Student: How can a binder suit a site where exposed hydrophobic side chains sit among arginines and lysines? The target is a bacterial DUF4258 domain-containing protein, and the binder is a helical miniprotein of 80 residues.

Target: MTVKVHPHARERMRERGASENQVMKTVETGERFPAKFGRSGFRRNFVFDGVWRGKEYKTKQIEVYGVEEAANFIVISVVVKYF

Starting binder: QQQQEEEEEEEKEEAESALFLAMYALEKAQAGSKSFKKIYRELAKNADEIISIFEKYGLYRNAELFKKIMKKLEELEKQQ

The predicted pose of the binder on its target:
């Protein structure tokens, strides 16, 4: 399954601190769950141990939302949570 | 207050994501791919909810754009 990233999702990745590698790993190895409006979601935690917008966090959780189309998964949205 | 703000942002993100999914489906339909049909049908089931979210937050241009795209997708689905 090939992962393709929609331009809107790329903008969200930059805004929220998600790298393309992290998004790929989330789809490849993350926990899959059903999402609204016919989407599929994938969720994975990453060790962060860093600073985001002036605050320290240990963990970055990435949620990737998209749809399956033929042999591709099309990433439409990315949500990042720090804790 | 912080929880409410987070819930509002998530709701807006869901609706906005649905709009971009509709745009993607339109691209596929115009390229001659039948793969748009499943995407369109799921969006159509939820169209009223998606529109109401946009209107709830005063995002009227997004609501109108979503409606226009969905009407175009409906027309393209009928041609097949």
């Amino acid at each position: 399954m090939t992962v393709k990233v929609h331009p809107h999702a790329r903008e969200r990745m930059r805004e929220r601190g998600a790298s393309e590698n992290q998004v790929m790993k989330t789809v490849e190895t993350g926990e899959r769950f059903p999402a609204k409006f016919g989407r599929s979601g994938f969720r994975r935690n990453f060790v962060f141990d860093g600073v985001w917008r002036g605050k320290e966090y240990k963990t970055k959780q990435i949620e990737v939302y998209g749809v399956e189309e033929a042999a591709n998964f099309i990433v439409i949205s990315v949500v990042v949570k720090y804790f | 207050q912080q929880q409410q703000e987070e819930e509002e942002e998530e709701e807006k993100e869901e609706a906005e994501s649905a709009l971009f999914l509709a745009m993607y489906a339109l691209e596929k339909a115009q390229a001659g791919s039948k793969s748009f049909k499943k995407i369109y049908r799921e969006l159509a089931k939820n169209a009223d909810e998606i529109i109401s979210i946009f209107e709830k937050y005063g995002l009227y241009r997004n609501a109108e754009l979503f409606k226009k795209i969905m009407k175009k997708l409906e027309e393209l689905e009928k041609q097949q």

Tutor: It has to cover the greasy surface while giving the charges partners. The binder's first helix runs past the target's helical Arg12 and Arg16 and across strands bearing Arg39, Val67 and Ile76. Its second helix meets the target's Phe37 loop. Every structure and binding verdict here comes from computation rather than experiment.

Student: In the binder's first helix, Leu21 rests on target Val67 and Ile76. How does the Leu21→Tyr variant bind compared with the start?

Tutor: It is predicted to bind far more weakly, so leucine stays. The tyrosine keeps target Ile76 but leaves Val67 for Phe37 and Arg39, and binder Glu49 loses its salt bridge to target Lys36. The ring is probably too bulky for a spot that leucine fits.

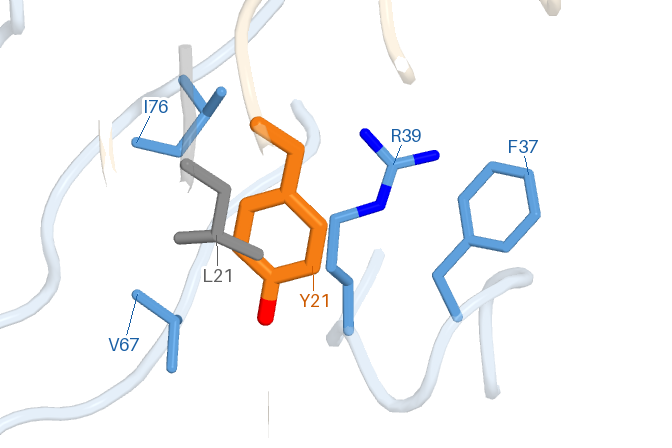
Leu21→Tyr is shown with target Phe37, Arg39, Val67 and Ile76, the old side chain in gray, the new in orange and the target's residues in blue. In every panel, a dashed line is a polar contact in that particular model; some don't hold up in repeat predictions, and the text doesn't count them.

Student: Binder Glu14 forms a salt bridge with target Lys36. Is Glu14→Asp expected to keep, gain or lose binding?

Tutor: It is expected to gain, and becomes the best design so far. Aspartate pairs with target Arg39 instead. The charge is unchanged, so the shorter reach seems to place it better.

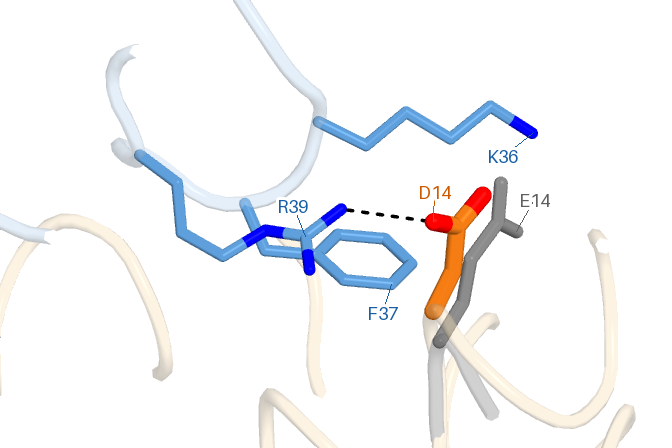
Glu14→Asp appears beside target Lys36, Phe37 and Arg39.

Student: Ser52, in the binder's second helix, has no lasting target contact. Is Ser52→Gly likely to reinforce the interaction?

Tutor: No, predicted binding stays about the same, and serine is kept. Glycine makes no steady contact either.

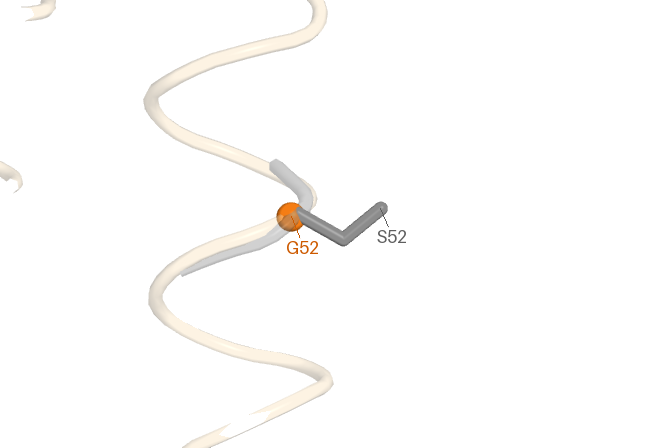
Ser52→Gly is shown with no target residue near enough to draw.

Student: Binder Glu16 pairs with target Arg12, Ser17 hydrogen-bonds to target Arg39, and Phe20 lies against target His8. How does a variant with Glu16→Asp, Ser17→Gly and Phe20→Leu compare?

Tutor: It is modelled as binding more tightly, and all three carry forward. Asp16 and Leu20 keep their predecessors' partners, while Gly17 just grazes target Arg39, Ile76 and Ser77. Binder Glu13 loses a hydrogen bond to target Ser77, but Asp14, Leu21 and Tyr24 gain packing against target Lys36, Arg39 and Ile76, respectively. Smaller residues may let the helix settle closer, though no single mutation can take the credit.

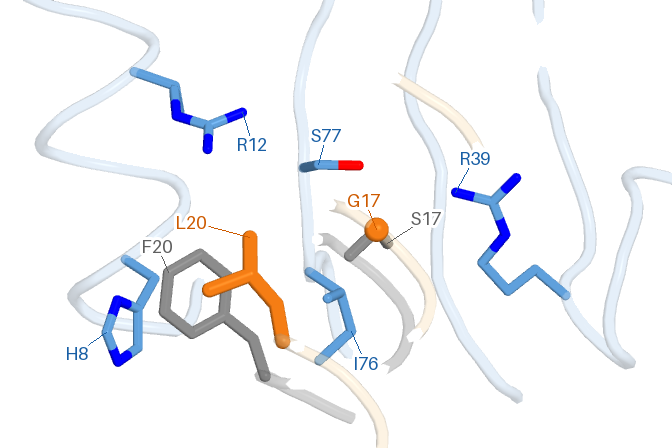
Phe20→Leu and Ser17→Gly appear with target His8, Arg12, Arg39, Ile76 and Ser77.

Student: Binder Lys28 makes a salt bridge with target Glu69, while binder Lys37 has no steady target partner. Do Lys28→Leu and Lys37→Ile together keep, gain or lose binding?

Tutor: The prediction is a gain, making this the best design so far. Leu28 lies against target Glu69, Ile37 stays out of contact, and binder Leu20 now reaches target Ile76. Nonpolar packing may be worth more here than an exposed ion pair, but the two mutations cannot be separated.

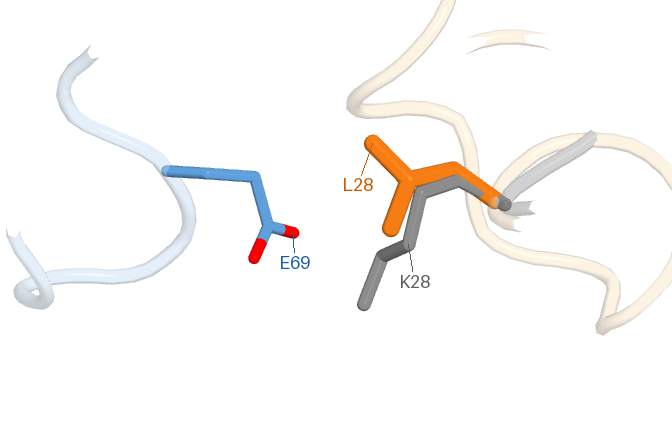
Lys28→Leu is shown beside target Glu69.

Student: Binder Glu13 bridges target Arg12 and Arg16 and touches Val79. Binder Asp16 also pairs with Arg12, and Leu28 meets target Glu69. Would Glu13→Trp, Asp16→Leu and Leu28→Met reinforce the interaction?

Tutor: No, they are predicted to undermine it severely, and are dropped. Trp13 lies against the same target residues without the salt bridges, Leu16 loses contact, and Met28 still meets Glu69. Removing both acids from beside the arginines is the likeliest cause, though binder Tyr24 and Ser35 also lose contacts with Glu69.

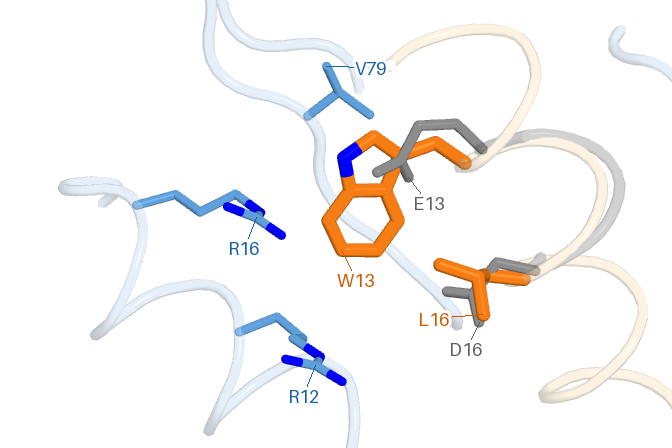
Glu13→Trp and Asp16→Leu appear with target Arg12, Arg16 and Val79.

Student: With binder Asp16 paired to target Arg12, and Leu20 on target His8 and Ile76, how does Asp16→Asn plus Leu20→Pro compare with the best design so far?

Tutor: Its computed binding is far weaker, so neither is kept. Asn16 only brushes Arg12, and Pro20 holds His8 but not Ile76. Proline lacks the backbone NH that a helix uses for hydrogen bonding, so distortion probably compounds the lost charge.

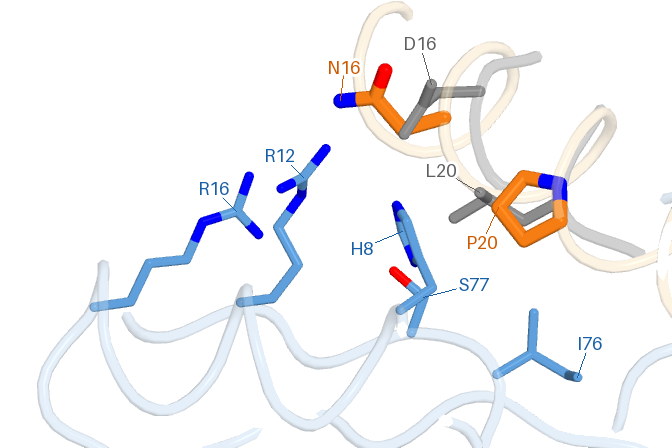
Leu20→Pro and Asp16→Asn are shown with target His8, Arg12, Arg16, Ile76 and Ser77.

Student: Binder Gly17 skims target Arg39 and Ile76. What is expected of Gly17→Glu?

Tutor: A large predicted loss, so glycine stays. Glutamate gains a salt bridge to target Arg39, a hydrogen bond to Ser77 and contact with Tyr65, yet binder Asp14 stops packing against target Lys36 and Phe37. A long side chain here may wedge the helix outward, however attractive its own contacts look.

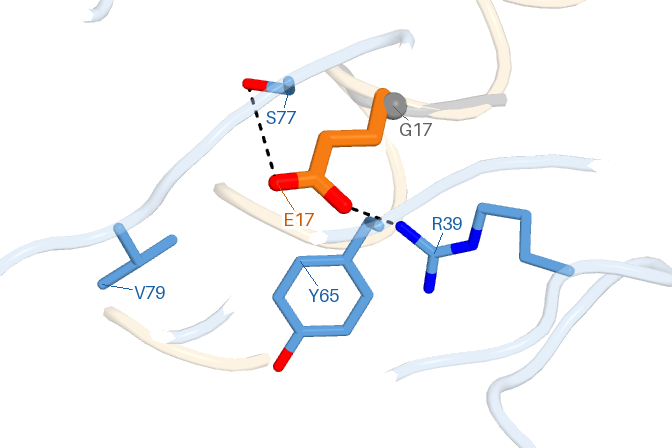
Gly17→Glu appears among target Arg39, Tyr65, Ser77 and Val79.

Student: Binder Asp14 touches target Lys36 and Phe37 and pairs with Arg39, while Leu20 covers target His8 and Ile76. Are Asp14→Pro and Leu20→Phe likely to strengthen the interaction?

Tutor: No, they are expected to weaken it, and are left behind. Pro14 keeps the packing without the salt bridge, and Phe20 trades Ile76 for target Arg12. Binder Glu13 also loses its bridge to target Arg16. New contacts from binder Glu6 and Glu9 apparently cannot compensate.

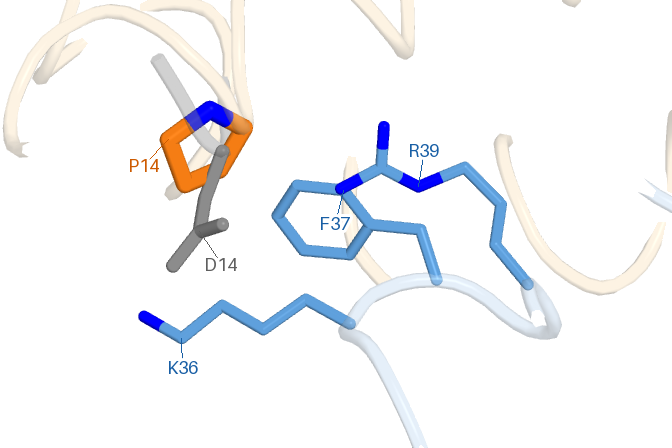
Asp14→Pro is shown with target Lys36, Phe37 and Arg39.

Student: Binder Asn46 and Ile50 flank target Phe37, and Leu20 sits on target His8 and Ile76. How does a variant with Leu20→Asn, Asn46→Trp and Ile50→Leu bind?

Tutor: More weakly, by prediction, so it is set aside. Asn20 retains only His8. Trp46 and Leu50 still touch Phe37, but binder Glu49 loses both target Lys36 and Phe37. Either polarity at position 20 or crowding around the target's loop could be responsible.

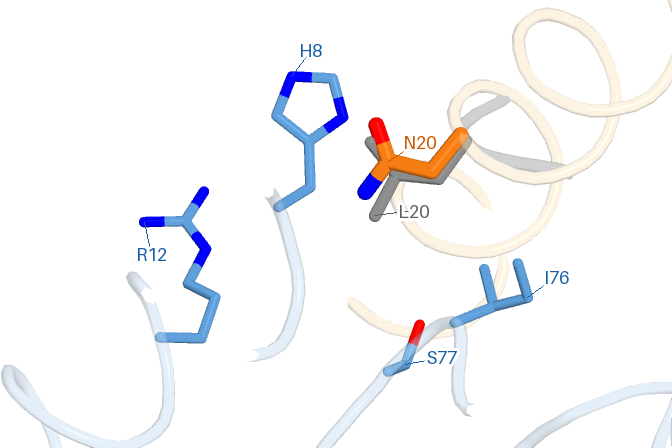
Leu20→Asn appears with target His8, Arg12, Ile76 and Ser77.

Student: Binder Tyr24 spans target His6, Val67, Ile74, Ile76 and Glu69, hydrogen-bonding to the last. Binder Glu13 pairs with target Arg12 and Arg16, and Asp16 with Arg12. Do Glu13→Asp, Asp16→Ser and Tyr24→Glu keep, gain or lose binding?

Tutor: They are expected to lose a great deal, and none is adopted. Asp13 keeps both salt bridges, but Ser16 has no steady partner and Glu24 touches only Ile74. Replacing a broad ring with a charge on a hydrophobic patch plausibly does much of the damage, although it is not isolated.

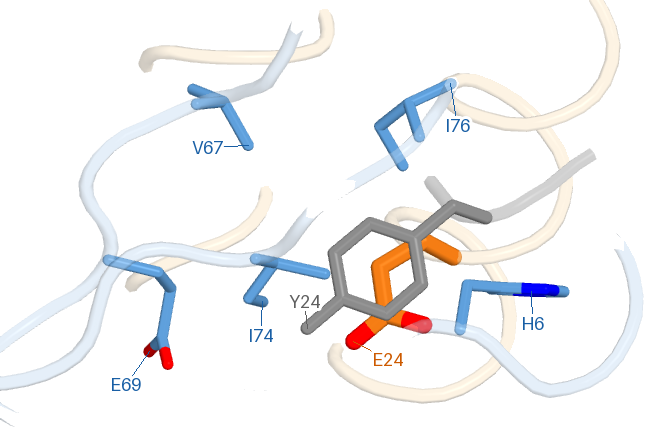
Tyr24→Glu is shown against target His6, Val67, Glu69, Ile74 and Ile76.

Student: Binder Asp14 and Asp16 pair with target Arg39 and Arg12, respectively. Would Asp14→Glu with Asp16→Thr reinforce binding?

Tutor: No, modelled binding weakens, and both aspartates stay. Glu14 returns to target Lys36, giving up Arg39 and Phe37, while Thr16 loses Arg12. This agrees with the earlier preference for aspartate at 14, though the lost charge at 16 may contribute.

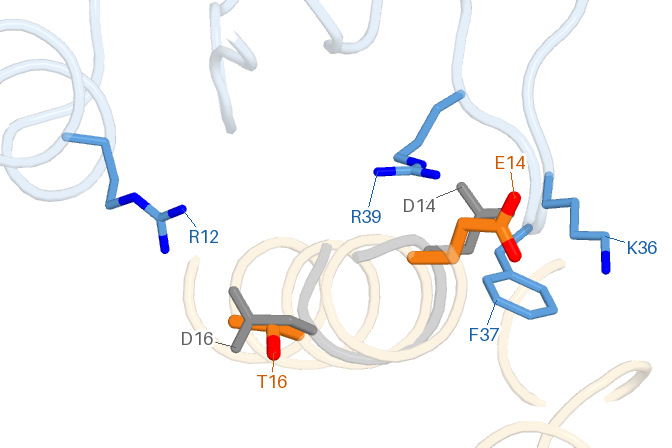
Asp14→Glu and Asp16→Thr appear with target Arg12, Lys36, Phe37 and Arg39.

Student: Arg41 and Glu64, in the binder's second and third helices, have no regular target contact. How does Arg41→Lys with Glu64→Ala compare?

Tutor: It is predicted to bind about as well as the best design so far, which stands. Neither new residue engages the target, which probably explains the indifference.

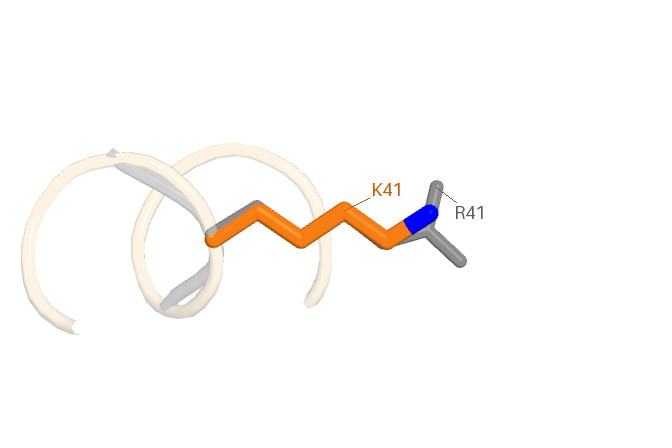
Arg41→Lys is shown with no target residue within drawing range.

Student: Binder Glu42 leans on target Gly38. Does Glu42→Val keep, gain or lose binding?

Tutor: It is expected to keep it, and is not carried forward. Valine touches target Phe37 instead, while binder Leu21 loses contact with target Arg39. The changes may roughly cancel.

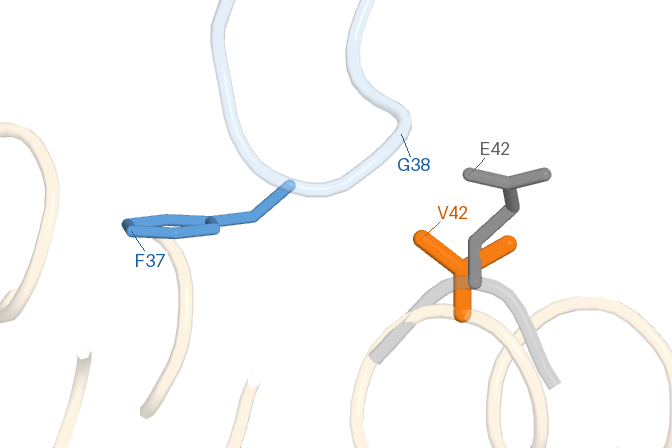
Glu42→Val appears beside target Phe37 and Gly38.

Student: Binder Ala15 grazes target Phe37, Leu20 covers target His8 and Ile76, and Leu28 meets target Glu69. Are Ala15→Gly, Leu20→Lys and Leu28→Phe likely to reinforce the interaction?

Tutor: No, predicted binding falls sharply, and the variant is discarded. It cannot be placed reliably on the target, so contacts offer no explanation. Glycine might loosen the helix, and lysine might be repelled by the target's arginines.

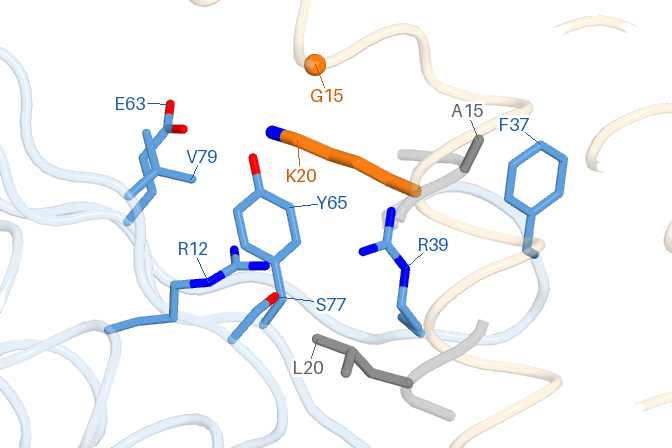
Leu20→Lys and Ala15→Gly are laid onto the earlier design's pose, near target residues including Arg12, Phe37, Arg39 and Tyr65.

Student: Binder Asp14 holds target Lys36, Phe37 and Arg39, and Leu20 holds target His8 and Ile76. How does Asp14→Met with Leu20→Phe bind?

Tutor: Far more weakly in the prediction, so both are rejected. Met14 touches target Tyr65 and has a backbone hydrogen bond with Arg39 but no salt bridge, and Phe20 misses Ile76. Binder Glu10 also comes close to target Glu63, so repulsion may add to those losses.

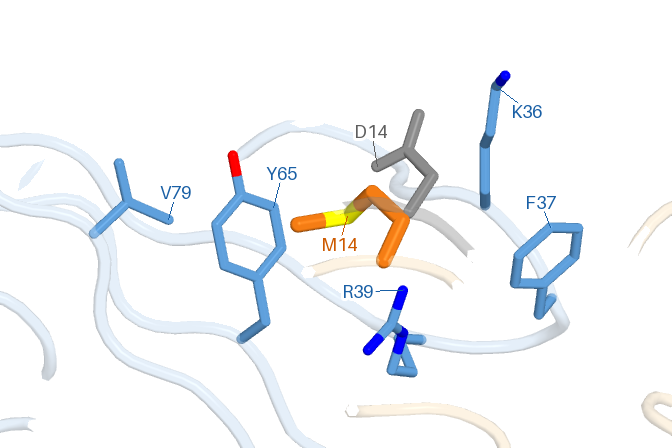
Asp14→Met is shown with target Lys36, Phe37, Arg39, Tyr65 and Val79.

Student: Leu59 lies in a binder loop without steady target contact. What is expected of Leu59→Met?

Tutor: Computed binding is about unchanged, and leucine remains. Methionine likewise stays clear of the target.

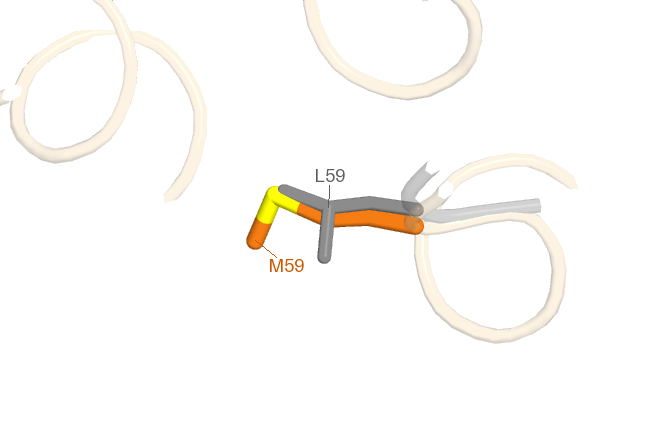
Leu59→Met appears with no target residue close enough to show.

Student: Which design is best overall?

Tutor: The one carrying Glu14→Asp, Glu16→Asp, Ser17→Gly, Phe20→Leu, Lys28→Leu and Lys37→Ile. It is predicted to bind far better than the start, with a confidently modelled interface.

Final binder: QQQQEEEEEEEKEDADGALLLAMYALELAQAGSKSFIKIYRELAKNADEIISIFEKYGLYRNAELFKKIMKKLEELEKQQ

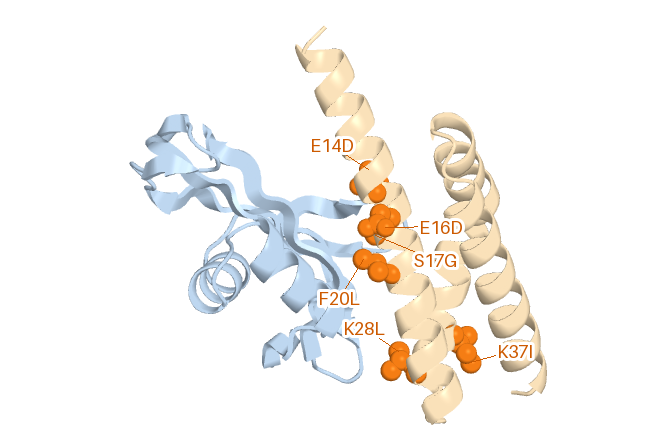
The whole final complex has the target in pale blue and the binder in pale orange, with side chains that differ from the start as orange spheres.

Student: So what does this target want from a binder?

Tutor: The predictions favor a close-lying first helix with an acidic stretch followed by a hydrophobic one. Binder Glu13 and Asp16 answer target Arg12, with Glu13 also reaching Arg16, and a short aspartate at 14 pairs with target Arg39. Glycine at 17 seems to leave room for close approach. Leu20, Leu21 and Tyr24 cover the patch around target Ile76, Leu28 rests on target Glu69, and the second helix's Asn46, Glu49 and Ile50 surround target Phe37.

Single mutations support aspartate at 14 and argue against glutamate at 17 or tyrosine at 21. Combined mutations suggest, less directly, avoiding loss of the acids, proline in the first helix, and polar or charged replacements for Leu20 and Tyr24. Variants altered only away from the interface show little predicted change.